A tryptophan on a helix near the C-terminus marks one end of this site on 5'-methylthioadenosine nucleosidase from Pseudomonadota. From there the surface runs across loops bearing phenylalanine, histidine and methionine to another helix, where valine and isoleucine sit beside an asparagine and a pair of glutamates.

The target sequence is: MSNQPITPGNTLIVVALEDELPEYMVPGWKVVYTGVGKVNAAIAATEAVLEARPAHLINYGTAGTLNPEITGLNRVSYIVQRDMDVRPLGFKLGHTPFDTINHIDLSGTGVSLGTGDHFVTTPPELITDIVDMEAYALAKVAKSFECDLQCWKYISDNADDNAADQWAENVAKGAHAFVEQVITPLKNETYRSF

The starting design, an 81-residue minibinder, is: SRARAIARLNALFSRENFELEEMFARLRREYRRARRENPGGGDRRRVDRRFVRELRRERREIQRRYSREFRRLFRAILRAR

The predicted pose of the binder on its target:
């Protein structure tokens, strides 16, 4: 992992949709909008990393929660691919065949996250605290290019029958929390180091 | 119905993934051909930059189409409640 301090110049903020974090809310930072799902996230992040060669990626986005006690903005410390299912061939649920990695640990204390390419409205078989559609792909890209990754998710829905309505209502609400709790402190640290 | 609308949303994500994978496979083949035809070190950077530029352009175009459909479908879900 990189020991470089996080600065706007060596960092890409990675978000699926502009609706989740409008670019004007993070002036001076470079934001990459990947689109939804693991394929979009992997392609867009690879493009951006090859072009900018950042030391750090900061993922922000919305997530559904499988635990009603988890609310607001959360740091993620554990990511698994919830929709990789090759059990008929003897692999465990969430294990990519012939991959030495079956989950990805991130620095810091946080929640567990299951990434998959379906919008969740019933609990997935692989149990995690929260669910999304991008983070595992971003973590794989970060690992491949030796970028440090932080992942922050704002709980937009309860991953149940009402998840689509809740997401629509809440999709933009986490951006201020992300800016205040994550981005502003980092910018202030960079400023003071000069 | 709401269940049908959610199923359509997930089908939309699957269709987008399919187009992205087909686009990537095609661009990768073109990139590999270009690298074979330009083995000199000086031309390598130019071929690589072209690949990234083409990949970004085509990915964004696919994403714009599916984003419009996603928003249209999502609004329909909200009206159906």
């Amino acid at each position: 992992m990189s020991n470089q301090p996080i600065t706007p110049g060596n960092t890409l903020i990675v978000v699926a949709l502009e609706d989740e974090l409008p670019e004007y809310m993070v002036p001076g930072w470079k934001v990459v909008y990947t689109g939804v799902g693991k394929v979009n996230a992997a392609i867009a992040a690879t493009e951006a990393v090859l072009e900018a060669r950042p030391a750090h990626l900061i993922n922000y986005g919305t997530a559904g929660t499988l635990n009603p006690e988890i609310t607001g903005l959360n740091r993620v410390s554990y990511i698994v691919q919830r929709d990789m299912d090759v059990r008929p061939l003897g692999f465990k649920l969430g294990h990519t065949p012939f991959d030495t990695i079956n989950h990805i640990d991130l620095s810091g204390t946080g929640v567990s996250l299951g990434t998959g390419d379906h919008f969740v409205t019933t609990p997935p078989e692989l149990i995690t605290d929260i669910v999304d559609m991008e983070a595992y792909a971003l973590a794989k890209v970060a690992k491949s290019f030796e970028c440090d990754l932080q992942c922050w998710k704002y709980i937009s829905d309860n991953a149940d029958d009402n998840a689509a309505d809740q997401w629509a209502e809440n999709v933009a609400k986490g951006a201020h929390a992300f800016v205040e709790q994550v981005i502003t402190p980092l910018k202030n640290e960079t400023y003071r180091s000069f | 119905s709401r269940a049908r609308a959610i199923a359509r949303l997930n089908a939309l994500f699957s269709r987008e993934n399919f187009e992205l994978e087909e686009m990537f496979a095609r661009l990768r083949r073109e990139y590999r051909r270009a690298r074979r035809e330009n083995p000199g070190g000086g031309d390598r950077r130019r071929v690589d930059r072209r690949f990234v530029r083409e990949l970004r352009r085509e990915r964004r175009e696919i994403q714009r189409r599916y984003s419009r459909e996603f928003r249209r479908l999502f609004r329909a879900i909200l009206r159906a409640r």

The binder lays two helices across the site. The first meets the target's loops and its V39 and N40, while the second stretches from target E47 to W167. The structures and the effects on binding are all computational predictions, and none has been measured experimentally. Each variant is made from, and compared with, the best design so far, which serves as the template.

L20T+R59Y is expected to reduce affinity sharply. In the template, L20 on the first helix rests against target V39 and N40, and R59 on the second lies along target I43 and A44 and forms a salt bridge with E47. The variant has no reliable placement on the target. Lost hydrophobic surface at 20 or a poorly fitting ring at 59 could be responsible.

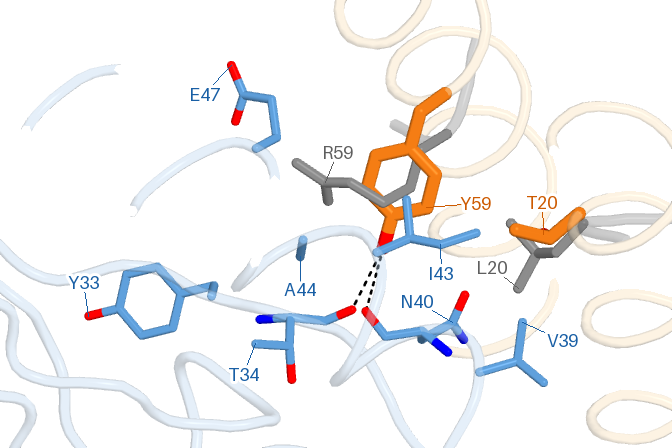
R59Y and L20T near target V39, N40, I43 and E47, with old side chains in gray, new ones in orange and target residues in blue. Throughout, dashed lines are the polar contacts of just the one model drawn; the description keeps to bonds found in a majority of the models.

L9G+R71Q is less likely to bind, by the model. Binder L9 has no lasting contact with the target, whereas R71 pairs with target D19. The new complex is too uncertain to read, but glycine may loosen the first helix, and glutamine lacks the charge for that salt bridge.

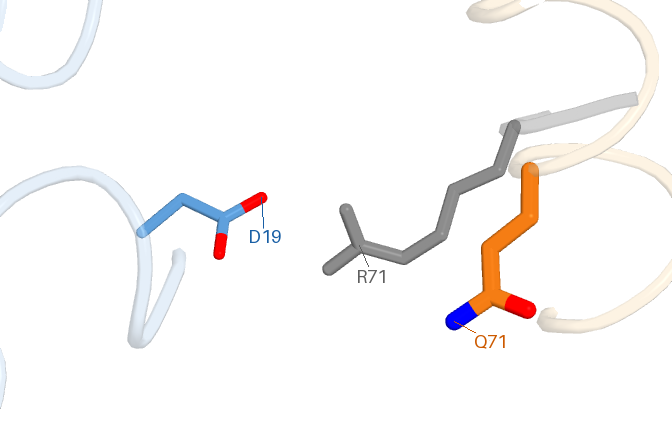
R71Q beside target D19.

E16F+F74L is predicted to be severely damaging. Binder E16 hydrogen-bonds to target N40, and F74 nestles against target A164, W167 and A168. Phenylalanine cannot make that hydrogen bond and leucine offers less surface than a ring, so either change may explain why no dependable binding geometry emerges.

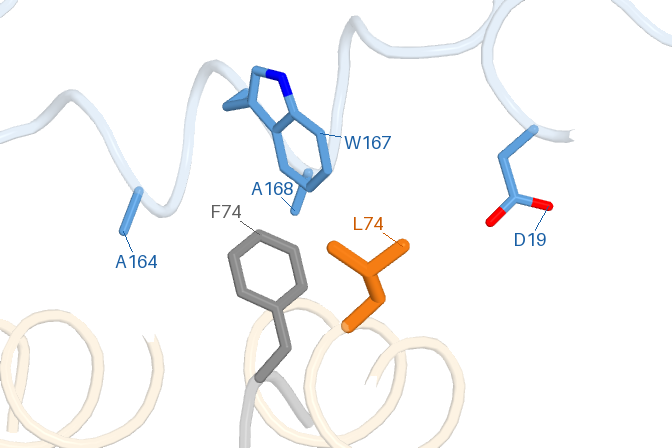
F74L with target A164, W167 and A168.

F74W+L78F is expected to enhance affinity, and it becomes the template. Both changes lie near the end of the second helix. Position 74 trades the target's A164, W167 and A168 for F119, while position 78 moves from target A168 to A163 and A164. Elsewhere, binder F24 picks up target I43. Larger aromatics plausibly fill this end of the site better, though neither change can be credited alone.

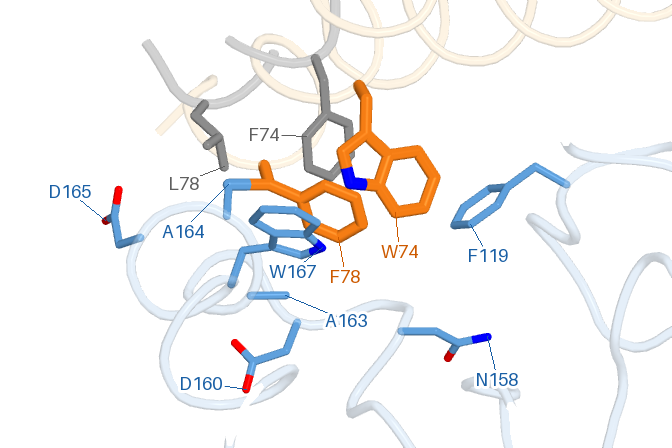
F74W and L78F among target F119, A163, A164 and W167.

G42A+R44Q is more likely to bind, by the model, and both changes are carried forward. Neither position engages the target consistently, before or after, so the contacts offer no explanation. One possibility is that alanine in place of glycine steadies the start of the second helix.

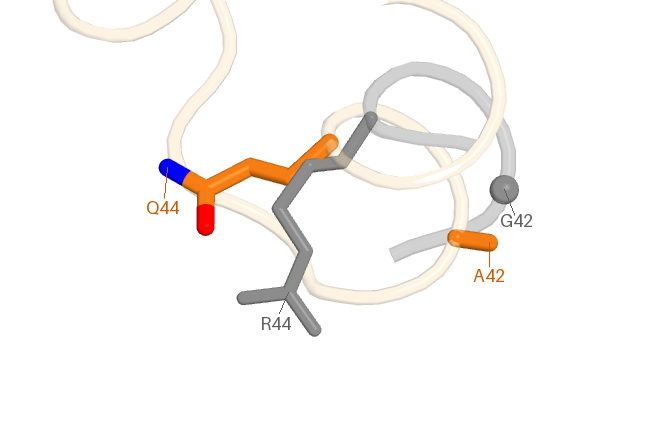
G42A and R44Q, with no target residue near enough to be drawn.

For Q63Y, the prediction is a large loss of affinity. Binder Q63, midway along the second helix, sits against target N40 and hydrogen-bonds to it and to the backbone of T34. With tyrosine the binder cannot be placed with any certainty. As this is the only change, it suggests a snug polar niche that suits an amide and cannot take a long, rigid ring.

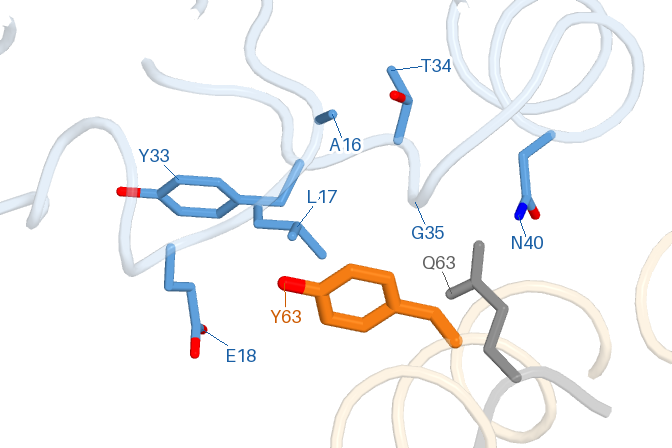
Q63Y with target T34, G35 and N40.

N17T+F24H makes binding much less likely, by the model. Along the template's first helix, N17 touches target V39 and hydrogen-bonds to D117, and F24 covers target I43. The variant yields no trustworthy complex. Threonine may fall short of the aspartate, and histidine is a more polar partner for isoleucine, but their effects cannot be separated.

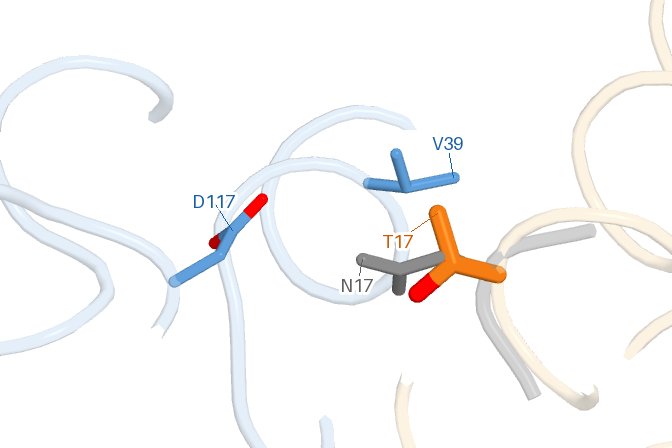
N17T beside target V39 and D117.

F24V is predicted to be tolerated, with no clear gain, so the template keeps F24. Valine contacts target I43 as phenylalanine does, which suggests that a modest hydrophobic side chain is enough here.

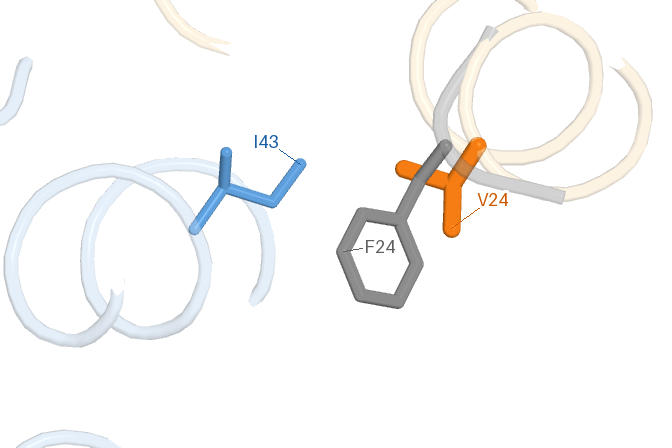
F24V next to target I43.

With E16W+I77Q, affinity is expected to fall steeply. Binder E16 supplies a hydrogen bond to target N40, while I77 only grazes target A164, and where their replacements would sit is unresolved. Like the earlier phenylalanine, tryptophan may be too bulky a ring for position 16, although both come paired with another change.

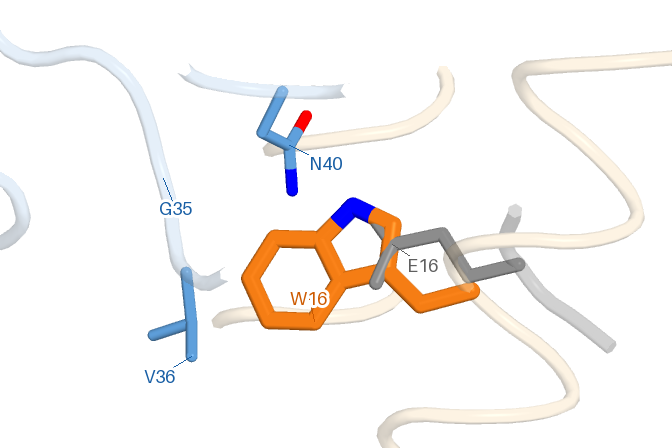
E16W near target G35, V36 and N40.

F24I+R56K is predicted to be highly damaging. Binder I24 still meets target I43. On the second helix, K56 keeps arginine's packing and backbone hydrogen bond with target E47 and its salt bridge to E51, but loses the salt bridge to E47. Since valine is tolerated at 24, suspicion falls on lysine, whose compact amine cannot span neighboring glutamates as readily as a guanidinium group.

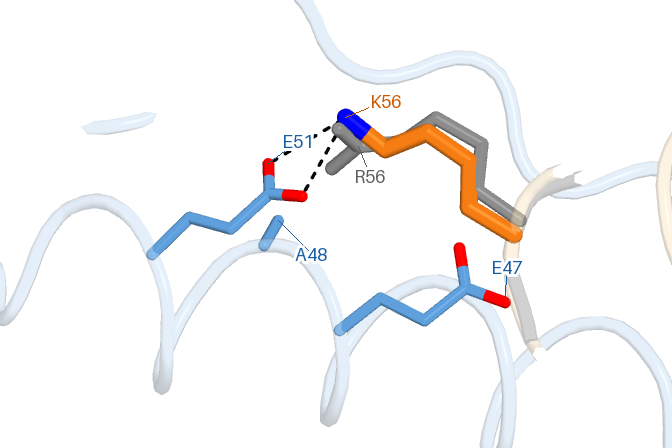
R56K with target E47 and E51.

By the model, N17I+R59W is far less likely to bind. Binder N17 contacts target V39 and D117, and R59 lies over target I43 and A44 while pairing with E47. No convincing arrangement is found for the variant. Isoleucine cannot hydrogen-bond to the aspartate, and tryptophan at 59, like tyrosine before it, may crowd the target helix.

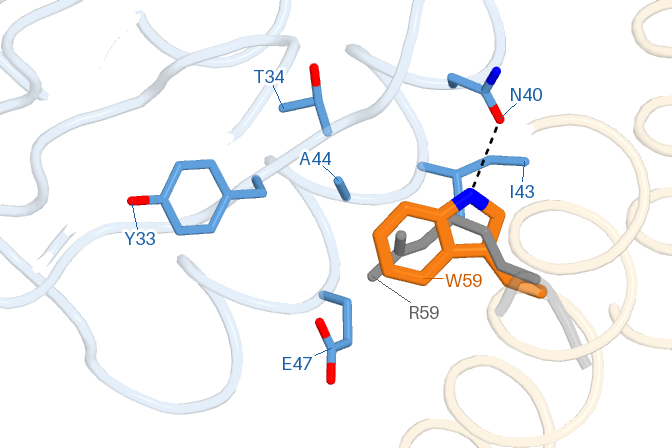
R59W among target N40, I43, A44 and E47.

F13Y+I77T is expected to reduce affinity. Binder Y13 lies against target V36 and M133 just as phenylalanine does, and T77 gives up a glancing contact with target A164. Binder F70 also loses target L17, while R2 gains a salt bridge to target D165. The cost may come from a hydroxyl in a nonpolar patch, or from threonine being more polar and less suited to a helix.

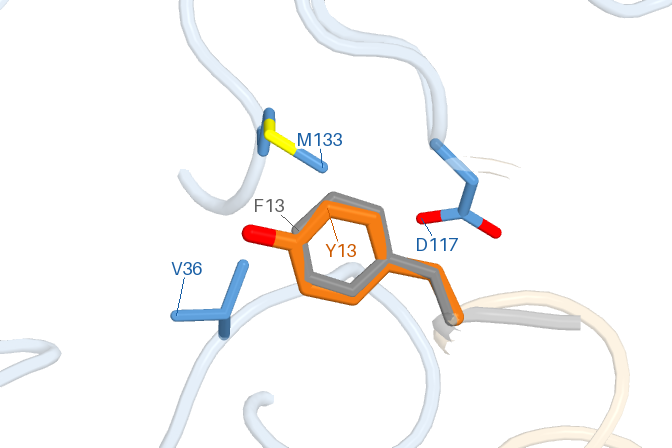
F13Y near target V36, D117 and M133.

F78W is predicted to be damaging. In the current template, F78 fits against target F119 and A164, whereas tryptophan merely brushes D165. Farther away, binder L20 and F24 come off target I43, although R59 gains packing against target E47. The larger ring seems not to fit, and may disturb the seating of the whole binder.

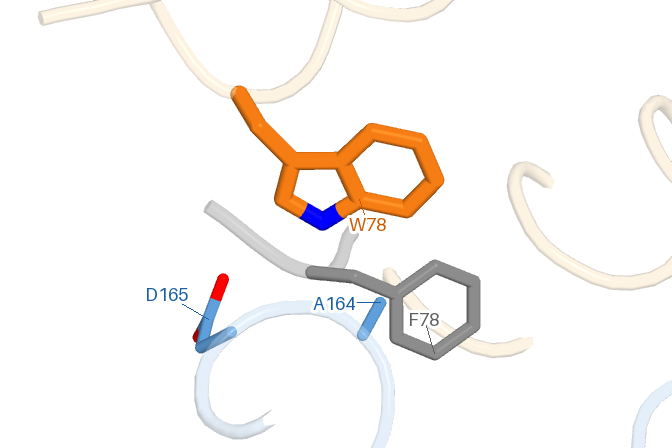
F78W beside target A164 and D165, with the old binder laid onto the new pose.

R56S+I77V lowers the modeled likelihood of binding. Binder S56 retains the backbone hydrogen bond to target E47 but loses the packing there and the salt bridges to E47 and E51. V77 skims target A164 as isoleucine does, so serine is the likelier cause. The lysine variant keeps more contacts yet fares worse, so lost salt bridges cannot explain the size of both effects.

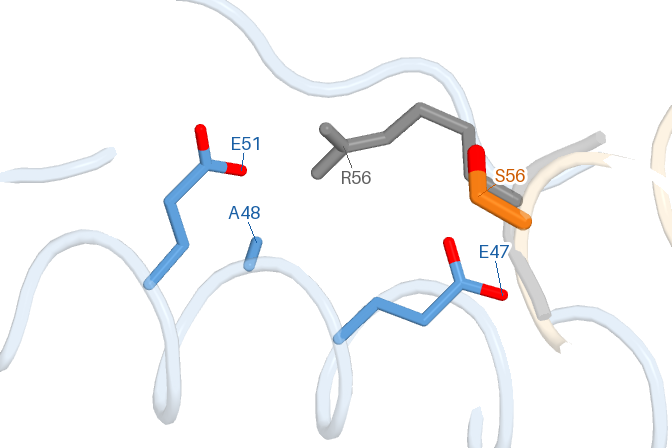
R56S with target E47 and E51.

E16R+R59N is predicted to be advantageous, and it takes over as the template. Position 16 switches its hydrogen bond from target N40 to the backbone of V36. N59 stays on target I43 but gives up A44 and the salt bridge to E47, which is evidently dispensable. The binder also shifts: its R2 reaches target A164 and D165, and its E21 comes near the similarly charged target D117. Binder L20 leaves target N40, R56 loses its backbone hydrogen bond to target E47, and Q63 loses its bond to the backbone of target T34. With so much rearranged, the gain cannot be assigned to either change.

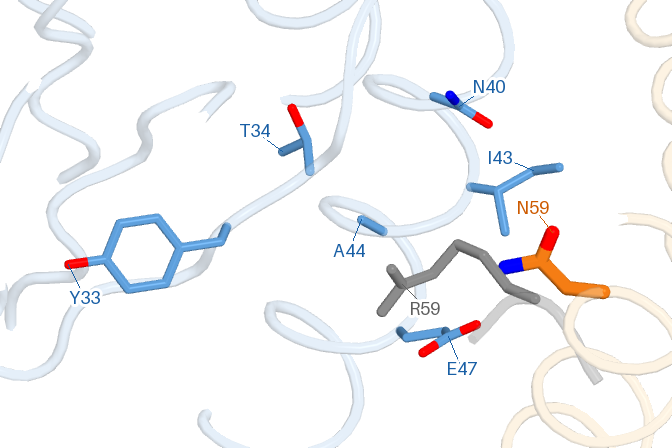
R59N among target N40, I43, A44 and E47.

I77V, now on its own, is expected to enhance affinity and joins the template. Valine makes the same marginal contact with target A164 as isoleucine. Binder S14 gains a hydrogen bond to target H118, while R16 loses its bond to the backbone of target V36. The local contacts do not explain the benefit, but it adds to the case against serine in R56S+I77V.

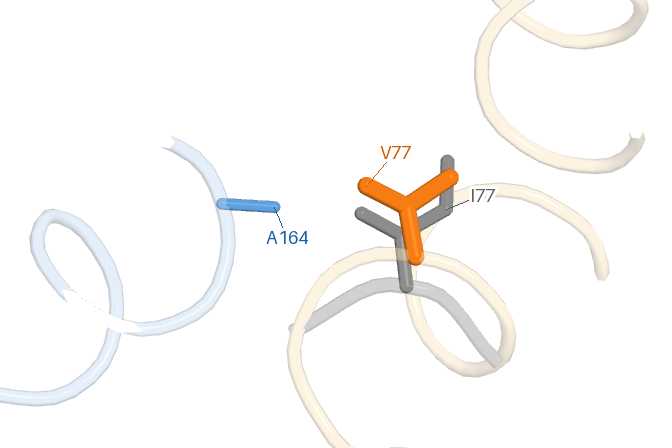
I77V next to target A164.

N17D+R79Y leaves predicted affinity about the same and is not kept. Binder D17 stays against target V39 but exchanges the hydrogen bond to D117 for a close approach of negative charges. In the binder's tail, R79 has no regular partner, whereas tyrosine lightly touches target D19, W167, A168 and V171. Binder R16 also regains its bond to the backbone of target V36, so small gains may offset the repulsion.

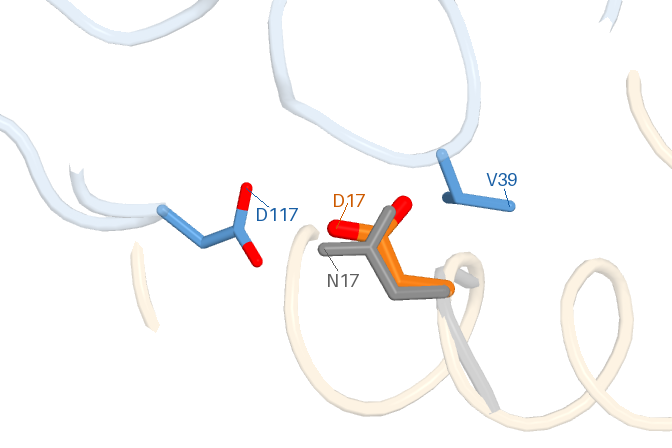
N17D beside target V39 and D117.

R2E+E21N is about as likely to bind as the template, by the model, and the template stands. At binder position 2, a salt bridge with target D165 becomes a meeting of like charges. At 21, asparagine keeps the contact with target V39 and removes a negative charge from beside D117. One repulsion introduced and another relieved may roughly cancel.

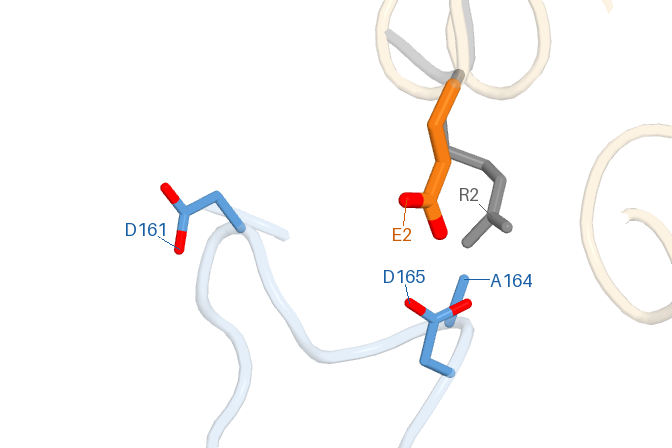
R2E near target D161, A164 and D165.

The best design overall carries E16R+G42A+R44Q+R59N+F74W+I77V+L78F. By the model it is far more likely to bind than the starting design, and its interface is predicted with confidence.

Its sequence is: SRARAIARLNALFSRRNFELEEMFARLRREYRRARRENPGGADQRRVDRRFVRELRRENREIQRRYSREFRRLWRAVFRAR

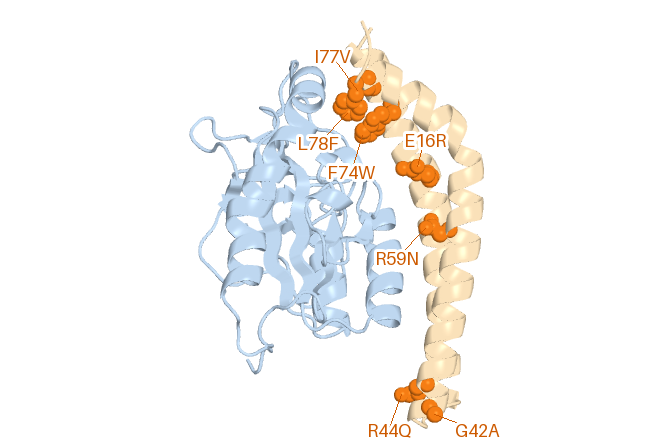
The final complex, with the target in pale blue, the binder in pale orange and the side chains that differ from the start as orange spheres.

The predictions favor a binder that combines aromatic packing at the tryptophan end of the site with compact polar groups in the middle and complementary charge at the far end. In the final model, binder W74 lies against target L17, V36 and W167, and F78 against target F119, A164 and W167. Phenylalanine is preferred to tryptophan at 78, and valine to isoleucine at neighboring 77. On the first helix, F13 gives target V36 and M133 a nonpolar ring, while L20 and F24 cover the patch around target V39 and I43, with valine an acceptable alternative at 24.

In the middle, the favored residues are amides: binder Q63 hydrogen-bonding to target N40, N17 to target D117 and N10 to the backbone of target F119, with N59 resting on target I43. At the far end, binder position 56 does best as arginine, bridging target E47 and E51. Nearby, binder F51, V52 and L55 pack along the target helix and D48 pairs with target R53, though none of these is varied.

The clearest things to avoid, by the model, are tyrosine at 63 and tryptophan at 78, each tested alone. Paired changes also argue, less firmly, against aromatic rings at 16 and 59, β-branched residues at 17, lysine or serine at 56, and more polar replacements at 13, 20, 24 and 77.